Client: My target is a GYD domain-containing protein from Devosia sp., and my binder is a nanobody. How does the starting design sit?

Target sequence: MPKYIALIHRTDQGRKTLKDGPARLDASKSLAAKFNCTLTDFYYTVGQYDQIAIIEAPDELSAAKCKSAVEAIGAIHMSQMRLFDVDEYRAIAAAI

Starting nanobody: QVQLVESGGGLVQPGGSLRLSCAASGFPLDLFDMGWFRQDPGKEREFVAALELVKDTPAYADSVKGRFTISRDNAKNTLYLQMNNPKPEDTAVYYCARMLSLDIEKGTYYVDYWGQGTQVTVSS

Here is the predicted structure of the unmutated complex.
Amino acid sequence: MPKYIALIHRTDQGRKTLKDGPARLDASKSLAAKFNCTLTDFYYTVGQYDQIAIIEAPDELSAAKCKSAVEAIGAIHMSQMRLFDVDEYRAIAAAI
Amino acid sequence: QVQLVESGGGLVQPGGSLRLSCAASGFPLDLFDMGWFRQDPGKEREFVAALELVKDTPAYADSVKGRFTISRDNAKNTLYLQMNNPKPEDTAVYYCARMLSLDIEKGTYYVDYWGQGTQVTVSS
């Protein structure tokens, strides 16, 4: 199943309401499931980003809907990138 | 920014009806667990009704079952509470709530945004 990484920064609202963070994670898992996506990994981070997540989605449209729905909580903005595993990368490399 | 604005409160006779509205802005209402709560002066807010994101069936407190109906209009991004056959004990400030989590079976919830409230007074 296609995988995506979310690189996440908190909005001003997200930073002002840090105590809601665990509940927002639960809401995000529920929203992802609504669009047939699964949050497989999640970490709060110290550094360039505030949070990272790995998401499995059946297709790009589902991943986009999940991203938009989670951002509607109002606490985060994310940059989402498609991941390719080593076997997928070998297929890409062989075609060049 | 997330906002919830209630309207439609006021004075109602016992046995009459009243419809409360909650206009939501800054988010799509159908992506969240949404509910109505109420509060008497000097008491804690109590659950009245909810629409769960995943479930098809609304949930109600026992004290309002069969009399109140929660619904929504996604085109208007508005939540409603239809109050039929109100009683004097239904007198309260009614609040619209957006919830990050709701488990009706466990009776647990987490509200991240409250409306400002609308007064409903049922004359005795």

Consultant: It lies against a helical surface. In CDR1, binder L31 rests on target L31, K34 and A69, and F32 on target I73. In CDR2, L53 meets target K34. In CDR3, R98 hydrogen-bonds to the backbone of target I73, L100 covers target A23, R24 and A27, and Y110 contacts target A23 and hydrogen-bonds to target D20.

Numbering runs sequentially along each chain, without an antibody scheme. All structures and binding effects here are computed, and none has been tested experimentally.

Client: What does L29I+F32L do in CDR1?

Consultant: This variant outperforms the start in silico and becomes the reference, the design to beat. Position 29 has no lasting target contact either way. L32 only grazes target A27 and I73, but binder L31 gains target A72 and I73. Removing the ring may let that neighbor settle in, though neither swap is assessed alone.

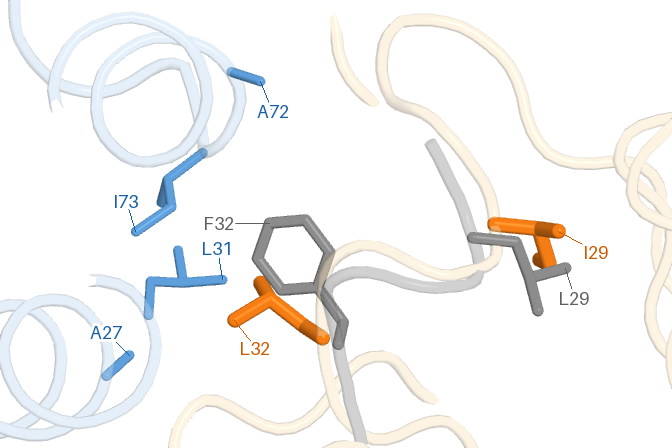
F32L and L29I near target A27, L31, A72 and I73, with old side chains gray, new ones orange and target residues blue. Each close-up shows one of several predicted models, with close polar atoms joined by dashes; the text goes by what most predictions agree on, which may be fewer bonds.

Client: And D33A, also in CDR1?

Consultant: Predicted binding is stronger, so the reference now includes A33. Neither aspartate nor alanine holds a target contact, leaving the gain unexplained by the interface. Removing the charge might suit the loop's own shape.

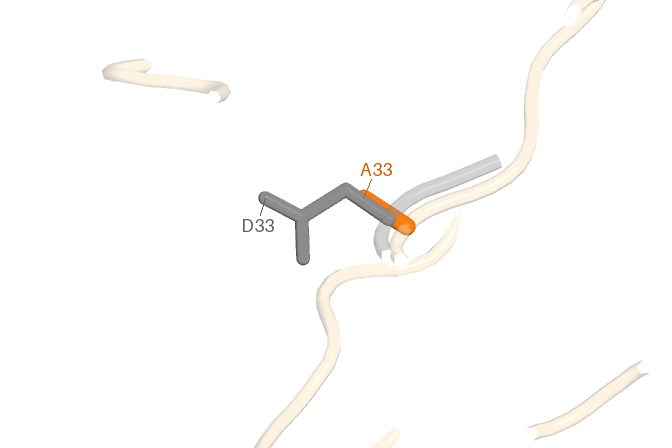
D33A, with no target residue close enough to draw.

Client: What about L32R?

Consultant: It is far less likely to bind, by the model, and is dropped. Leucine sits lightly against target A27 and I73, whereas the arginine variant has no reliable placement. A long, charged side chain probably fits poorly beside these nonpolar residues.

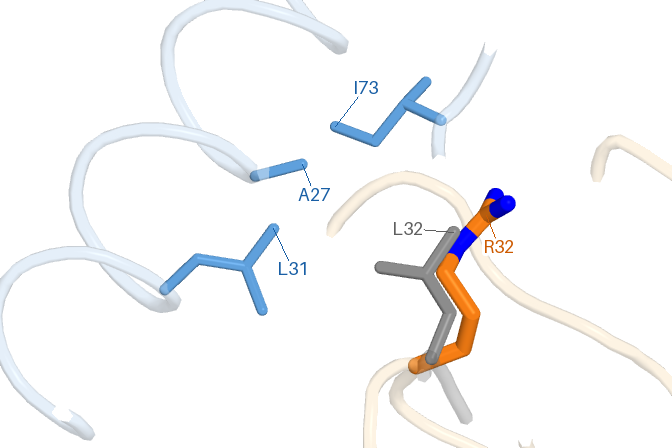
L32R with target A27, L31 and I73.

Client: How does L100F fare in CDR3?

Consultant: It underperforms badly in silico, so L100 stays. Leucine nestles against target A23, R24 and A27, but with phenylalanine the model cannot place the binder confidently. Both are hydrophobic, which suggests a problem of shape: a rigid ring may not fit so close to the helix.

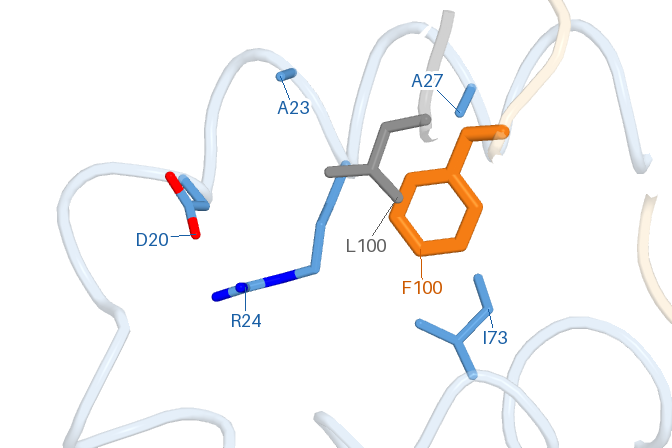
L100F with target D20, A23, R24, A27 and I73.

Client: Suppose it comes with other swaps, as F27W+L100F+Y113T?

Consultant: That variant is far inferior to the reference by the score. Binder F27 in CDR1 and Y113 in CDR3 only brush target A72 and Q13, respectively, and after the swaps no dependable pose emerges. L100F alone does the same, so this says little about the other two.

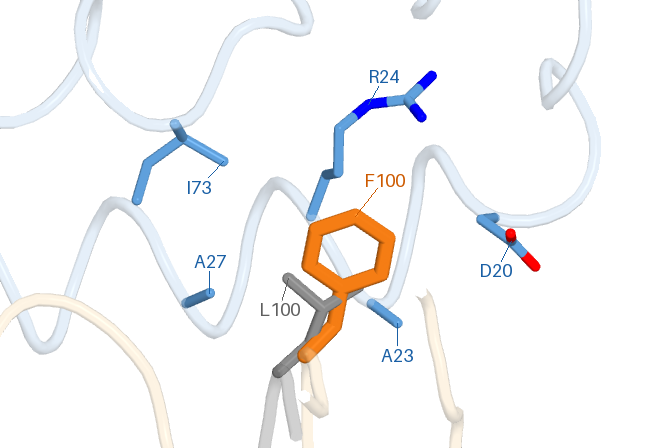
L100F from F27W+L100F+Y113T, with target A23, R24 and A27.

Client: And L31N+L100F?

Consultant: Predicted binding is much weaker, and the reference stands. Binder L31 normally lies among target L31, A69, A72 and I73, but this variant finds no trustworthy pose. Polar asparagine seems a poor match for that greasy patch, although L100F hides its separate effect.

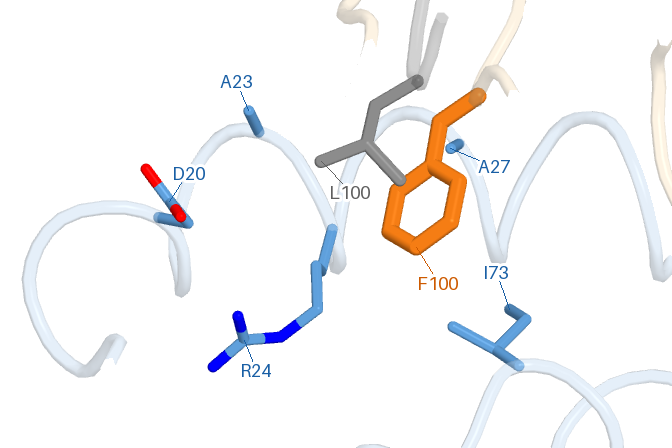
L100F from L31N+L100F, with target A23, R24 and A27.

Client: What happens with S101R+Y113L in CDR3?

Consultant: It is level with the reference by the score and is not adopted. Serine has no persistent contact, while R101 leans on target A23 and forms a salt bridge with target D26. Binder F27 also sits more firmly on target A72, but position 113 loses its light touch on target Q13. A gain and a loss may be cancelling.

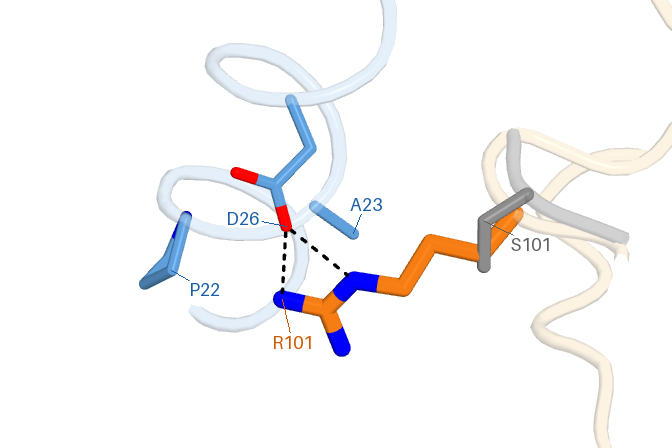
S101R with target P22, A23 and D26.

Client: How about L32Q+L53S+Y113W, across all three loops?

Consultant: It is predicted to diminish binding and is set aside. Q32 rests on target I73 and W113 on target Q13. Position 53 trades its packing on target L31 for hydrogen bonds to target K34, while binder V54 gains target K34 and F35. However, binder L31 loses target L31, A72 and I73. The new contacts apparently cannot repay that hydrophobic loss, though no single swap can be blamed.

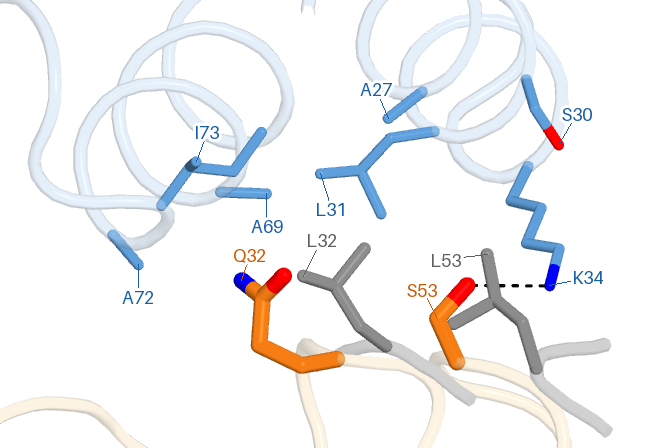
L53S and L32Q with target A27, L31, K34 and I73.

Client: What does L100Y give?

Consultant: A variant much less likely to bind, by the model, so leucine stays. Its fit against target A23, R24 and A27 gives way to an uncertain placement. Tyrosine behaves like phenylalanine, strengthening the inference that this spot has little room for an aromatic ring.

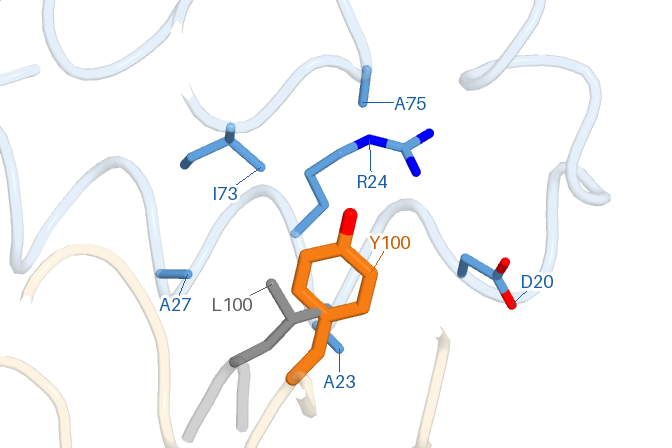
L100Y with target D20, A23, R24, A27 and I73.

Client: And D30N+L31E in CDR1?

Consultant: The pair heavily underperforms in silico and is discarded. Where D30 skims target K34, N30 makes a backbone hydrogen bond to it, and binder L53 picks up target S30. But E31 keeps only target A69, giving up target L31, A72 and I73. Putting a charge on this hydrophobic patch is the likely cost, although the swaps are not separated.

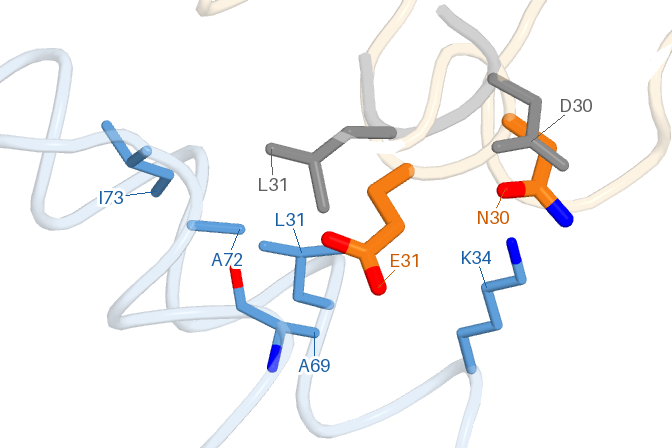
L31E and D30N with target L31, K34, A69, A72 and I73.

Client: What about L53Q+S101R+E105K?

Consultant: It is superior by the score, and all three swaps enter the reference. Q53 exchanges packing on target L31 for a hydrogen bond to the backbone of target A27. Unlike serine, R101 lies along target A23 and D26, pairing its positive charge with that aspartate. Position 105 in CDR3 has no steady contact before or after. Binder V54 gains target K34, while R98 loses some packing on target I73. The new polar links plausibly help, but the credit belongs to the set.

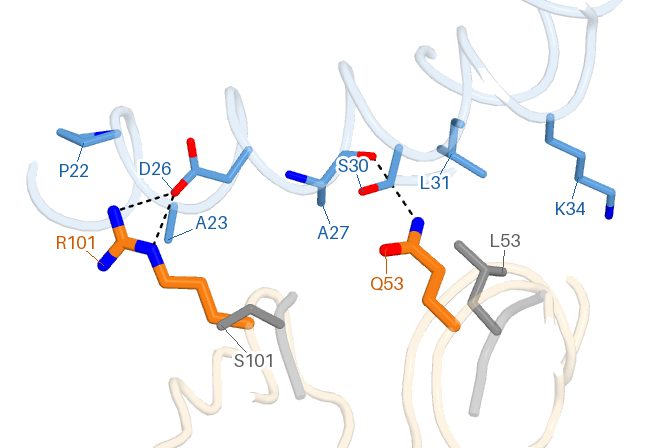
L53Q and S101R with target A23, D26, A27, L31 and K34.

Client: How does P58A+G107L+Y113L compare?

Consultant: Predicted binding is weaker, so none is kept. Positions 58 in CDR2 and 107 in CDR3 stay off the target, and L113 loses tyrosine's faint contact with target Q13. Binder R98 regains packing on target I73, but Q53 loses its hydrogen bond and R101 its packing on target D26. The swaps may act indirectly by shifting the loops.

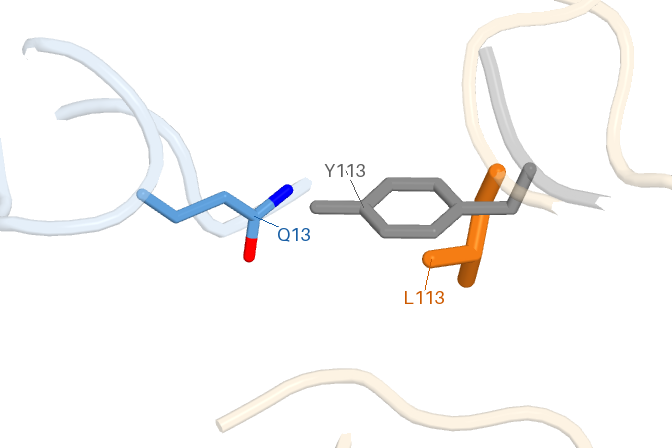
Y113L with target Q13.

Client: And R101Y?

Consultant: It is less likely to bind, by the model, and arginine remains. Tyrosine still reaches target A23 but cannot form the salt bridge to target D26. Also lost are the Q53 hydrogen bond, V54's contact with target K34 and Y110's hydrogen bond to the backbone of target K19. This lone swap suggests that the charge pair helps steady the wider interface.

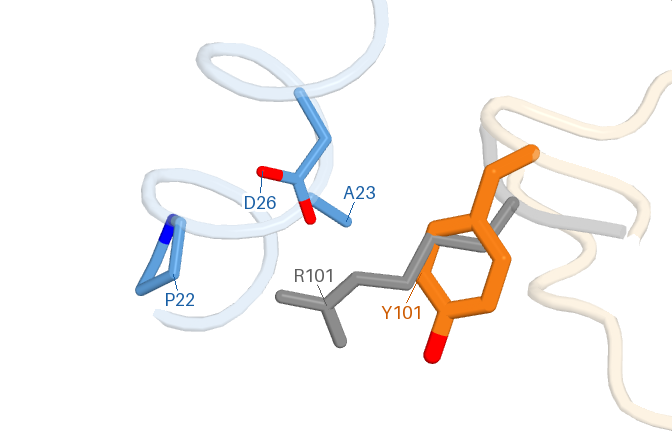
R101Y with target P22, A23 and D26.

Client: What comes of L31W+L32N?

Consultant: It is predicted to diminish binding sharply, so both leucines stay. They normally face the nonpolar surface around target I73, and without them the model settles on no convincing pose. Tryptophan may be too bulky, asparagine too polar, or both.

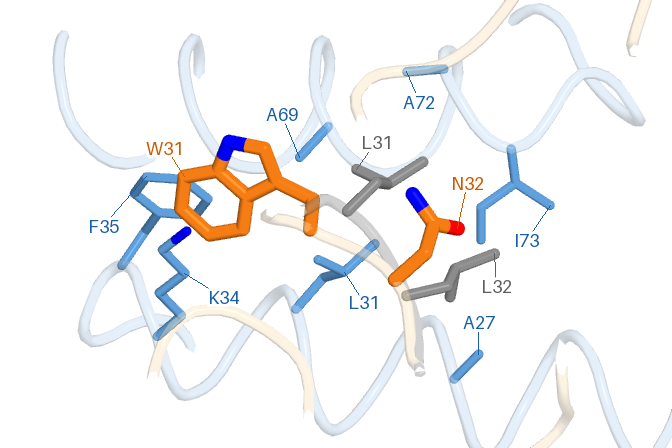
L31W and L32N, laid onto the earlier design's pose, with target A27, L31, A69, A72 and I73.

Client: And E52D+P58A in CDR2?

Consultant: Predicted binding is about unchanged, and the reference stands. Neither position holds a target contact before or after. Binder R98 gains packing on target I73, while Q53's hydrogen bond and V54's contact with target K34 disappear, so those two links seem dispensable here.

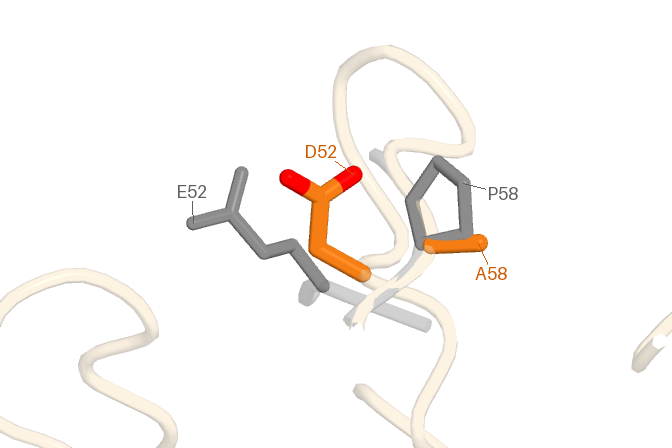
E52D and P58A, with no target residue near enough to draw.

Client: What does G107L do alone?

Consultant: It ties with the reference in silico and is not taken up. Neither glycine nor leucine engages the target. Since P58A also appears in a neutral variant, Y113L becomes the likeliest culprit in P58A+G107L+Y113L, though a combined effect remains possible.

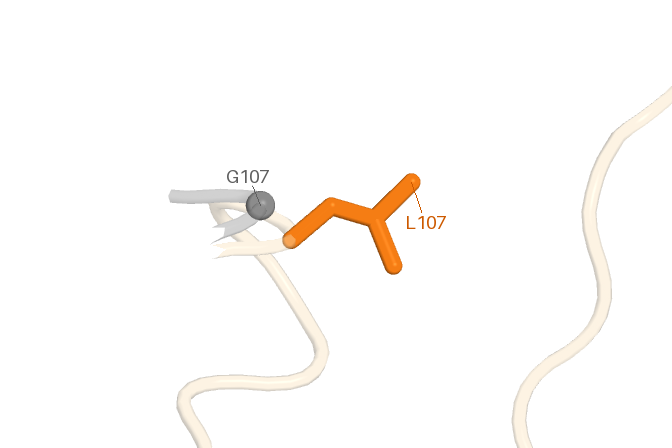
G107L, with no target residue near enough to draw.

Client: Which design comes out best overall?

Consultant: The one carrying L29I+F32L+D33A+L53Q+S101R+E105K. Its predicted binding is far stronger than the start's, with moderate confidence in the modeled interface.

Its sequence is: QVQLVESGGGLVQPGGSLRLSCAASGFPIDLLAMGWFRQDPGKEREFVAALEQVKDTPAYADSVKGRFTISRDNAKNTLYLQMNNPKPEDTAVYYCARMLRLDIKKGTYYVDYWGQGTQVTVSS

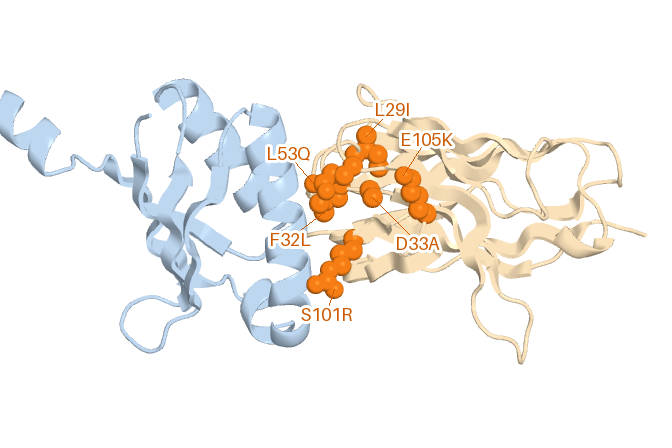
The whole final complex, with the target pale blue, the binder pale orange and side chains that differ from the start as orange spheres.

Client: So what does this target want from a binder?

Consultant: The predictions favor two leucine anchors: binder L31 on target L31, A69, A72 and I73, and binder L100 against target A23 and R24. Around them, they favor polar partners, particularly a positive side chain at binder 101 for target D26. The best design also keeps R98 bonded to the backbone of target I73, and Y110 to target D20 and the K19 backbone, though neither is varied. Q53 and V54 add contacts that appear less essential.

In CDR1, the predictions favor leucine at binder 32 and alanine over aspartate at 33. They argue against aromatic rings at 100, arginine at 32 and tyrosine at 101. More tentatively, since those swaps come in combinations, they discourage polar, charged or oversized residues at 31 and leucine at 113. Extra hydrogen bonds do not appear to make up for a dislodged hydrophobic anchor.